# Mutating a minibinder against the arginine repressor

The target was the arginine repressor from Eubacteriales.

Target sequence: MNELEKENVKSRRQKKILELIRRQPIKTQTMLKEYLGPEGIHVTQATLSRDIREMNLIKGVNGEGYIQSGIISKHQISHRLFVLFSMAVRAVEQSGNVVVITCEPGMAASVCSFIDELGWNEIVGTIAGNNTIFVITREGTSYQLAEQFRNISS

Starting binder: SAEVAARRLRRAERRFQESLRRAEAEPGSQNLLIDAINDGEDVVVEIKEASPTGYFSPSALSSLLHFVIHSLYQVFLRYERERERERERERE

Co-folded model of the target and the binder:
Amino acid sequence: MNELEKENVKSRRQKKILELIRRQPIKTQTMLKEYLGPEGIHVTQATLSRDIREMNLIKGVNGEGYIQSGIISKHQISHRLFVLFSMAVRAVEQSGNVVVITCEPGMAASVCSFIDELGWNEIVGTIAGNNTIFVITREGTSYQLAEQFRNISS
Amino acid sequence: SAEVAARRLRRAERRFQESLRRAEAEPGSQNLLIDAINDGEDVVVEIKEASPTGYFSPSALSSLLHFVIHSLYQVFLRYERERERERERERE
């Protein structure tokens, strides 16, 4: 297959991917591959992974599946990892200017490291034990911050 | 069905282990790190889909989740260290 034919196949595939994710929530690469099959598009996992990177497809919030992140190139690797690691969060509560985050055992240090990477101005400081993170917040912001953590981890 | 969810989870896990291995072998590669993150996110989705079926024990699913998170954290730390080394070489 010559280079022009490869580019045409790639263009058609990527256009179809965009159509599919717009019509319904597609939550995994396996699901995307399954939807492409009936369209006559049979691709390796490696090709699909490259498409996802090139098209800037990310998982949307609240179970939305893949979305295209728009025209702005953003690769906040730390933010994506924080969202993923929030799955290890069991509970979020606030007390005064402290947000208490309870994690799966042994995961607090990892989650806390990514919280620090967020650079949120509302956070004065953090400390992590084995399964608990204390986030010291600026005065009056703990409720908002706790809700943000709950929304991400839900 | 429970069998479909189990097959999808096992497939996602194998894919993650392969992309993780590649990212570990080349710790400065942003593309390989992104591949591992994408595959890890898929494992988490499949854990959520498999959990209500009862096919896997809750402890097995929790162990897999911990493996995904810990592995990605370690690869990310190595990626960050390699990027810092590259920045230092450019300043020299």
């Amino acid at each position: 297959m010559n280079e022009l034919e490869k580019e045409n196949v790639k263009s058609r595939r990527q256009k179809k991917i965009l159509e599919l994710i717009r019509r319904q929530p597609i939550k995994t690469q396996t699901m995307l591959k399954e939807y492409l099959g009936p369209e006559g598009i049979h691709v390796t996992q490696a090709t699909l992974s490259r498409d996802i990177r090139e098209m800037n497809l990310i998982k949307g919030v609240n179970g939305e599946g893949y979305i295209q992140s728009g025209i702005i190139s953003k690769h906040q690797i730390s933010h994506r990892l924080f969202v993923l690691f929030s799955m290890a969060v069991r509970a979020v509560e606030q007390s005064g200017n402290v947000v208490v985050i309870t994690c799966e055992p042994g995961m607090a240090a990892s989650v806390c490291s990514f919280i620090d990477e967020l650079g949120w101005n509302e956070i004065v400081g953090t400390i992590a034990g084995n399964n608990t993170i204390f986030v010291i917040t600026r005065e009056g912001t703990s409720y908002q911050l706790a809700e943000q953590f709950r929304n991400i981890s839900s | 069905s429970a069998e479909v969810a189990a097959r999808r989870l096992r497939r996602a896990e194998r894919r993650f282990q392969e992309s993780l291995r590649r990212a570990e072998a080349e710790p400065g590669s942003q593309n390989l790190l992104i591949d591992a993150i994408n595959d890890g996110e898929d494992v988490v989705v499949e854990i959520k889909e498999a959990s209500p079926t009862g096919y896997f024990s809750p402890s097995a699913l929790s162990s897999l989740l911990h493996f995904v998170i810990h592995s990605l954290y370690q690869v990310f730390l190595r990626y960050e260290r390699e990027r810092e080394r590259e920045r230092e070489r450019e300043r020299e």

All structures and outcomes described here were computed, not measured.

## D35Y

Binder D35, in helix 2, formed a salt bridge with target R53. D35Y rendered the binder far less potent in the predictions. No reliable binding pose emerged, which suggested that an uncharged, bulky ring could not stand in for the carboxylate. The starting design remained the current lead.

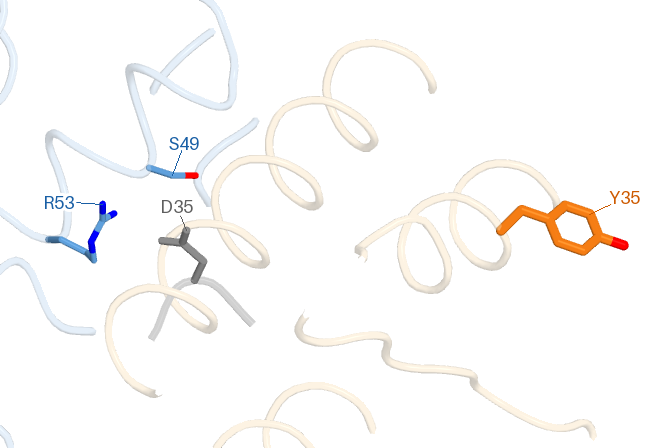
D35Y is overlaid on the earlier pose, with the old side chain gray, the new one orange, and target S49 and R53 blue. Each close-up shows one of several predicted models, with close polar atoms joined by dashes; the text follows the consensus of the predictions, so the two can differ.

## R8K

In helix 1, binder R8 paired its charge with target E34. R8K had essentially no effect on predicted binding and was not kept. The lysine only grazed E34, and binder D42 lost a hydrogen bond to target Q29. The salt bridge at position 8 apparently contributed little.

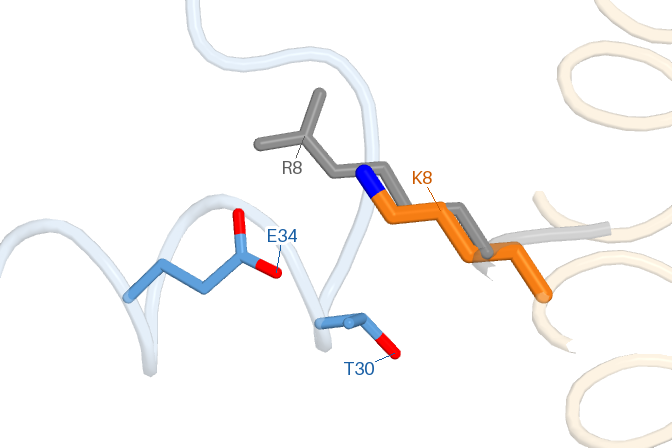
R8K is shown with target T30 and E34.

## F76V

Binder F76, in helix 3, rested against target I77, L81 and F114. F76V appeared to impair modelled binding. Valine still reached I77 and L81 but not F114, and binder Y73 lost contact with target S110. The smaller side chain probably left this hydrophobic patch underfilled.

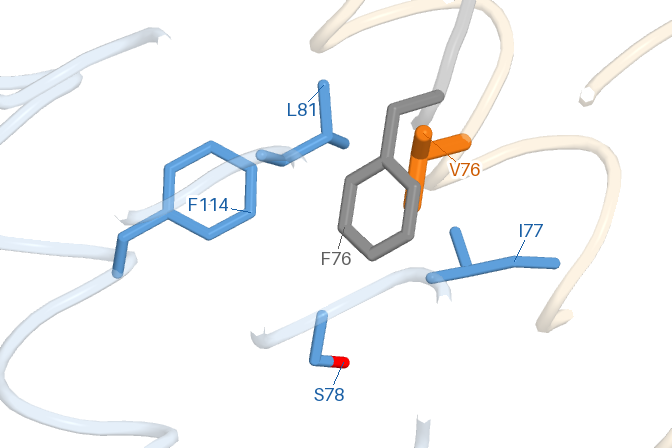
F76V is shown with target I77, S78, L81 and F114.

## E46Q

Binder E46, in helix 2, lay against target T28. For the E46Q mutant, predicted binding stayed about the same, so the current lead was retained. Glutamine made no consistent contact and the pose shifted: binder R8 and R15 lost their partners, while binder Q30 gained packing and a backbone hydrogen bond at target I72. These changes may have offset each other.

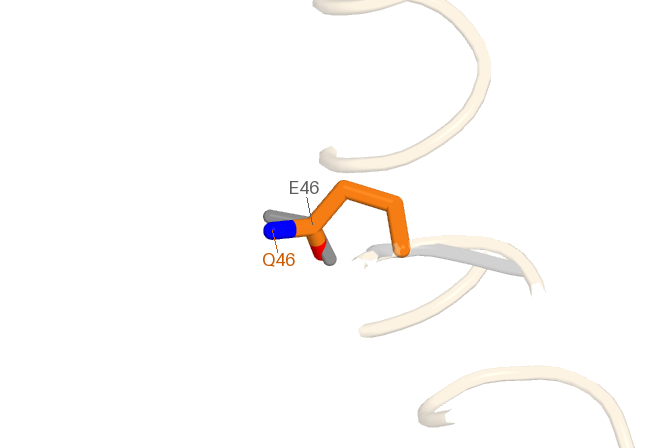
E46Q is shown with the old binder overlaid on the new pose.

## F76Y

This mutation added a hydroxyl to binder F76, the ring touching target I77, L81 and F114. The thing to know about F76Y is that it strengthened the predicted interaction, and the mutant became the current lead. Tyrosine preserved that packing and hydrogen-bonded to target S78. Together with the valine result, this suggested a site suited to a large ring with a polar tip.

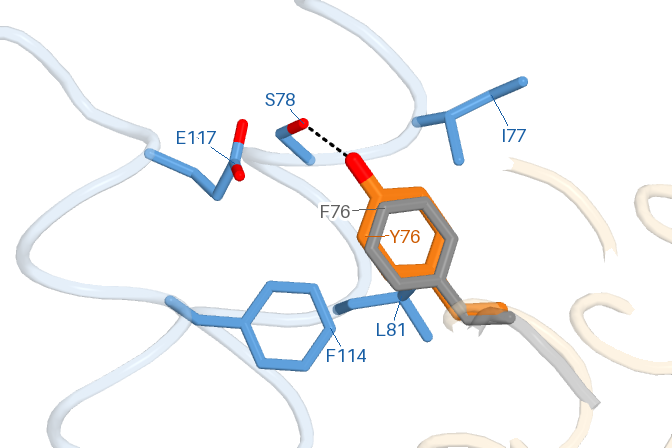
F76Y is shown with target I77, S78, L81, F114 and E117.

## E46R

In the current lead, binder E46 only brushed target T28. E46R made the binder less potent in the model. Arginine found no stable partner, and the pose moved. Binder E80 reached target K74, but binder R8, R15 and N31 lost contacts. Since neutral glutamine had been tolerated, the likely problem was the added positive charge or length.

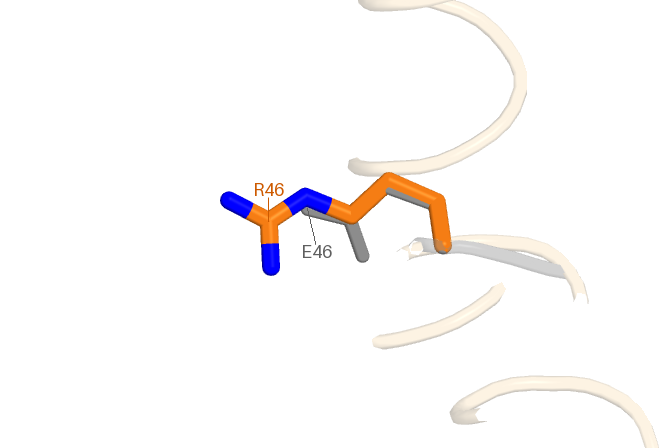
E46R is shown with the previous binder superimposed on the new pose.

## N38F

Binder N38, in helix 2, hydrogen-bonded to target R80. N38F weakened predicted binding. The ring lay against target S49, I52, R53 and R80, and further contacts formed elsewhere. These apparently did not repay the cost of replacing a hydrogen bond with a nonpolar group in largely polar surroundings.

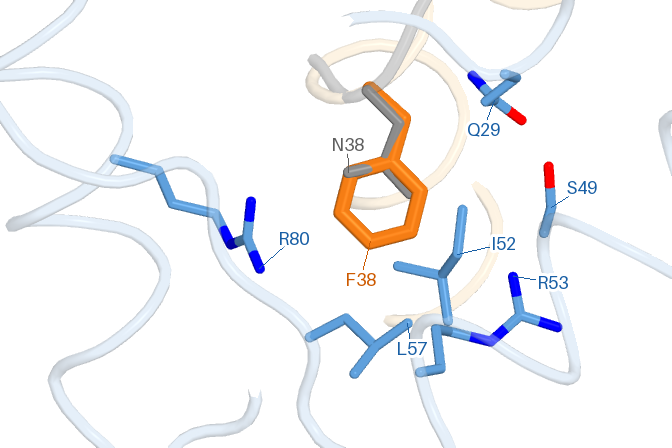
N38F is shown with target Q29, S49, I52, R53, L57 and R80.

## D42E and Y73L

Binder D42, in helix 2, touched target T28, hydrogen-bonded to the side chain and backbone of Q29, and formed a salt bridge with K59. Binder Y73, in helix 3, contacted target F85, S113 and F114. Together, D42E and Y73L appeared to impair computed binding.

The longer glutamate held none of the aspartate's contacts, while leucine touched target S110 and F114. Either the broken polar network or the missing ring could have been responsible.

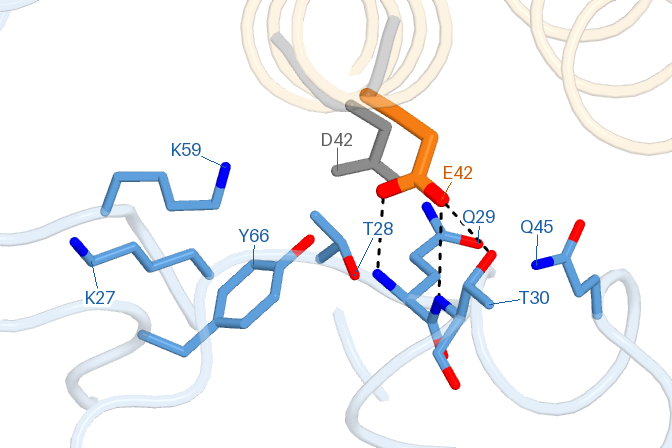
D42E is shown with target residues including T28, Q29 and K59.

## R8H

Binder R8 still formed its salt bridge with target E34. For the R8H mutant, modelled binding persisted roughly unchanged, and arginine was kept. Histidine hydrogen-bonded to E34 and touched target T30, while binder Y76 gained a hydrogen bond to target E117. As with lysine, the position seemed tolerant.

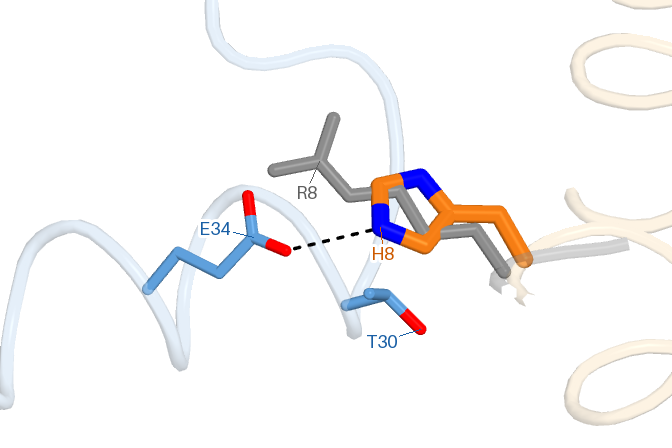
R8H is shown with target T30 and E34.

## H66S

Binder H66, in helix 3, leaned on target M107. The point about H66S is that it left predicted binding about where it was, so it was not adopted. Serine also touched M107, and binder S62 gained a hydrogen bond to target E104. The histidine ring seemed dispensable.

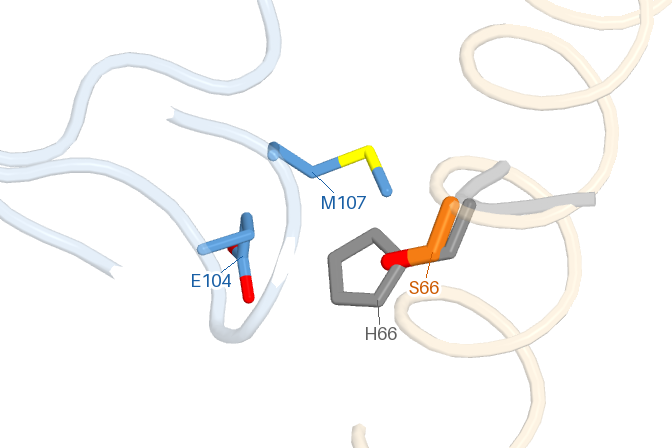
H66S is shown with target E104 and M107.

## E41D and I69Y

Binder E41, in helix 2, formed a salt bridge with target R80, while binder I69, in helix 3, sat against target F85 and M107. E41D with I69Y rendered the binder less potent in the predictions.

Aspartate paired with target K59 and R80. Tyrosine added contacts with target L84 and A88, including a hydrogen bond to the L84 backbone. However, binder D42 and Y76 lost hydrogen bonds, and binder L65 left target M87. Fitting the new residues may have disturbed their neighbors, though neither mutation could be blamed alone.

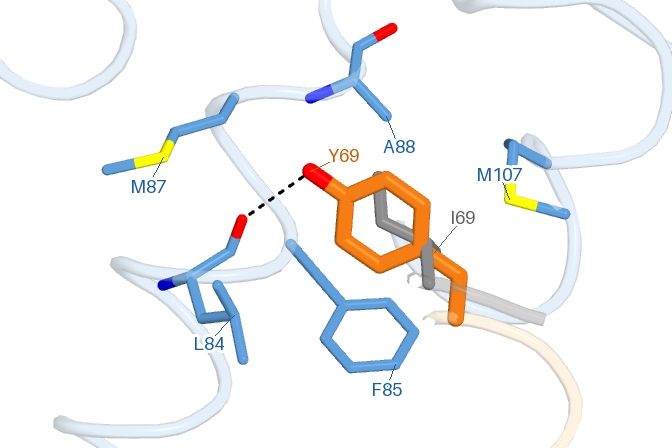
I69Y is shown with target L84, F85, M87, A88 and M107.

## R15Y

Binder R15, in helix 1, rested on target Q45. R15Y improved predicted binding and joined F76Y in the current lead. Tyrosine kept the same partner, and binder D39 gained a hydrogen bond to Q45. The flat ring may have helped hold that glutamine in position.

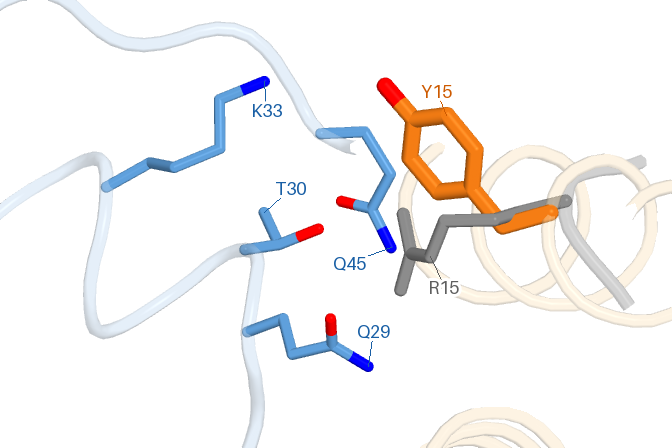
R15Y is shown with target Q29, T30, K33 and Q45.

## E41Q

Binder E41 now touched target K59, bonding to it through the backbone, alongside its salt bridge with target R80. E41Q appeared to impair binding in the model. Glutamine touched target K59 and L84 and hydrogen-bonded to the R80 backbone, but the salt bridge was gone, as was the bond from binder Y76 to target S78. A negative charge probably suited this basic patch better.

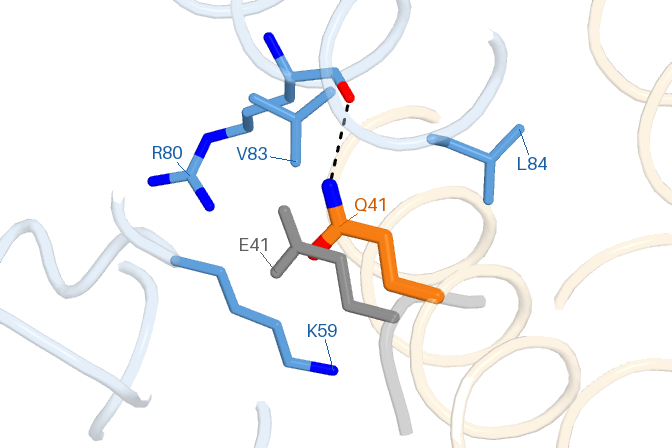
E41Q is shown with target K59, R80, V83 and L84.

## N31S

Binder N31, in helix 2, lay against target R53. For the N31S mutant, binding was predicted to deteriorate. Serine still touched R53, although binder D39 lost its hydrogen bond to target Q45. The local contacts did not explain the decline.

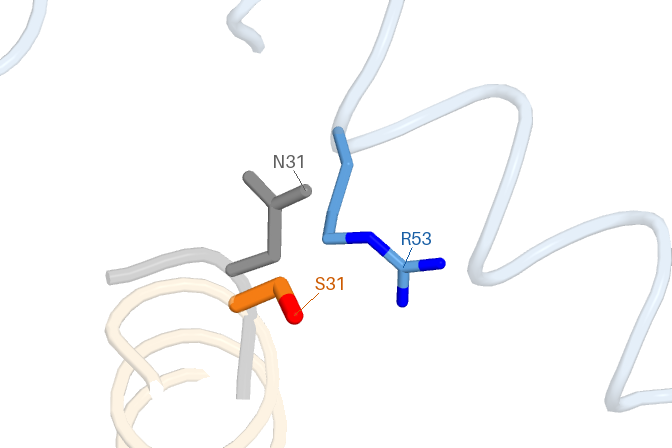
N31S is shown with target R53.

## N31W and V44L

Binder N31 contacted target R53, and farther along helix 2, binder V44 contacted target L84 and M87. The thing to know about N31W with V44L is that the pair weakened the modelled interaction.

Leucine kept valine's partners, but tryptophan moved to target N56, and binder I34 and D35 both lost hold of R53. Losing that salt bridge and packing was a plausible cause, although the mutations were not tested separately.

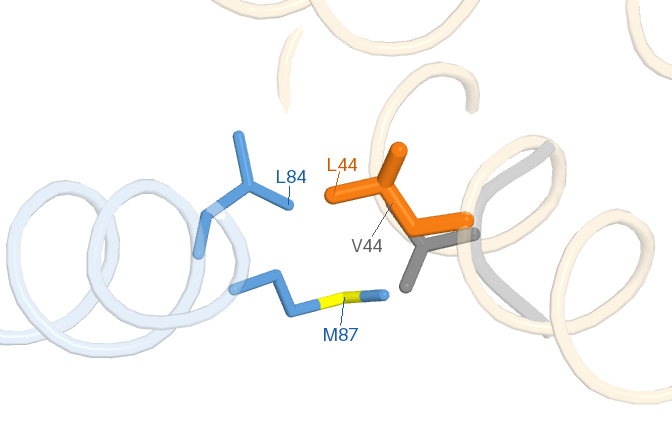
V44L is shown with target L84 and M87.

## R8E and D39P

Binder R8 paired with target E34, and binder D39, in helix 2, hydrogen-bonded to target Q29 and Q45. R8E with D39P was predicted to render the binder far less potent. The mutant could not be placed reliably on the target. Glutamate might have repelled E34, while proline could not make aspartate's hydrogen bonds and might have distorted the helix. Their separate effects remained unknown.

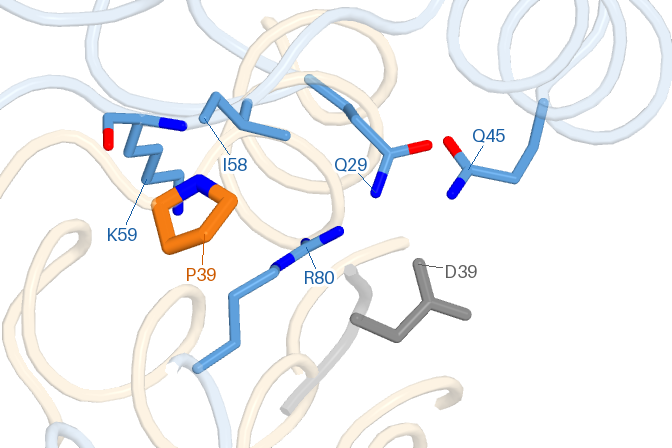
D39P is overlaid on the earlier pose beside target Q29, Q45, I58, K59 and R80.

## V45Y and I69L

Binder V45, in helix 2, touched target T28, and binder I69 touched target F85 and M107. V45Y with I69L improved computed binding, and both entered the current lead.

Each kept the earlier contacts, with tyrosine also reaching target K27 and leucine reaching target L84. Elsewhere, binder I34 and D42 gained packing, while binder L72 left target L81. Broader surface coverage was the likely benefit, but the credit belonged to the pair.

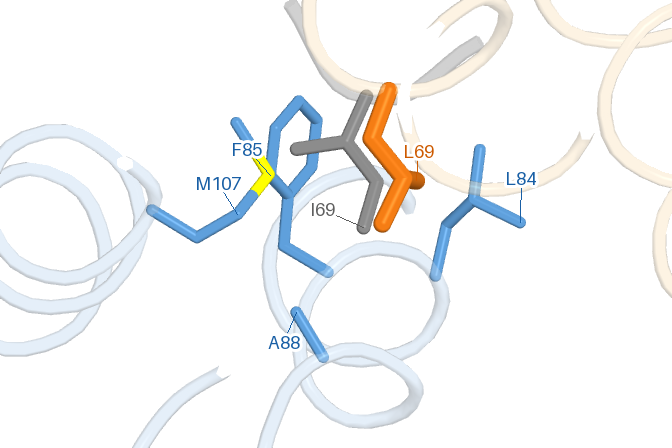
I69L is shown with target L84, F85, A88 and M107.

## Y15N

Binder Y15 lay against target Q45. Y15N appeared to impair predicted binding severely. Asparagine still touched Q45, but despite some new contacts elsewhere, binder Q30 and I34 lost target I77, and binder I37 lost target L81. A large side chain at position 15, whether arginine or tyrosine, may have helped seat helix 2.

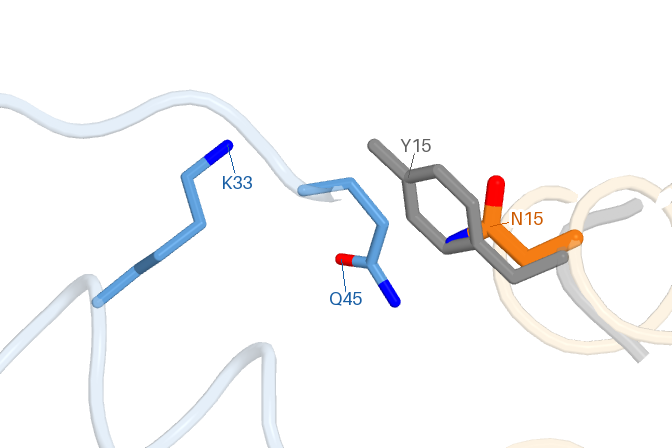
Y15N is shown with target K33 and Q45.

## The final design

The best design carried R15Y, V45Y, I69L and F76Y. Its predicted binding ranked far above that of the start, and its interface was modelled with confidence.

Final binder: SAEVAARRLRRAERYFQESLRRAEAEPGSQNLLIDAINDGEDVVYEIKEASPTGYFSPSALSSLLHFVLHSLYQVYLRYERERERERERERE

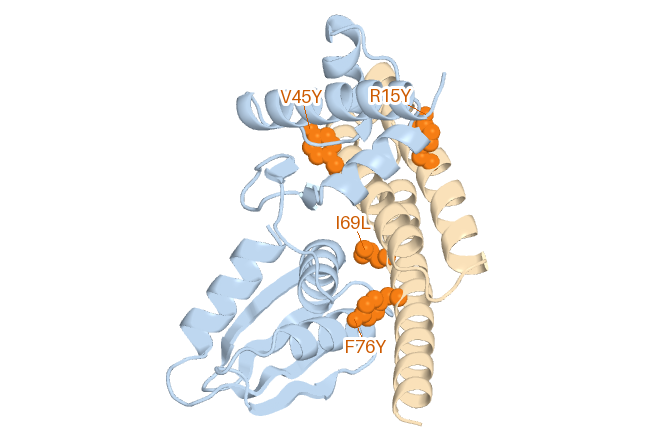
The final complex is shown with the target pale blue, the binder pale orange, and the side chains that differ from the start as orange spheres.

## What this target wants from a binder

Along binder helix 2, the predictions favored acidic side chains facing the target's basic and polar residues: D35 for R53, D39 for Q29 and Q45, E41 for R80, and D42 for Q29 and K59. Asparagine was preferred at binder positions 31 and 38.

Along helix 3, they favored rings and hydrophobic packing. Binder Y73 covered target F85 and F114, while binder Y76 covered target I77, L81 and F114 and hydrogen-bonded to S78 and E117. Binder L69 and Y45 were favored as a pair, and in helix 1, tyrosine at position 15 suited target Q45. Binder positions 8 and 66 tolerated the single substitutions tried.

The predictions argued against shrinking binder residues 15 or 76, placing aromatic rings at 35 or 38, neutralizing 41, or putting arginine at 46. Lengthening D42 and introducing proline at 39 also looked risky, though each was tested only alongside another mutation. Extra contacts often failed to help when they came at the expense of established hydrogen bonds and salt bridges.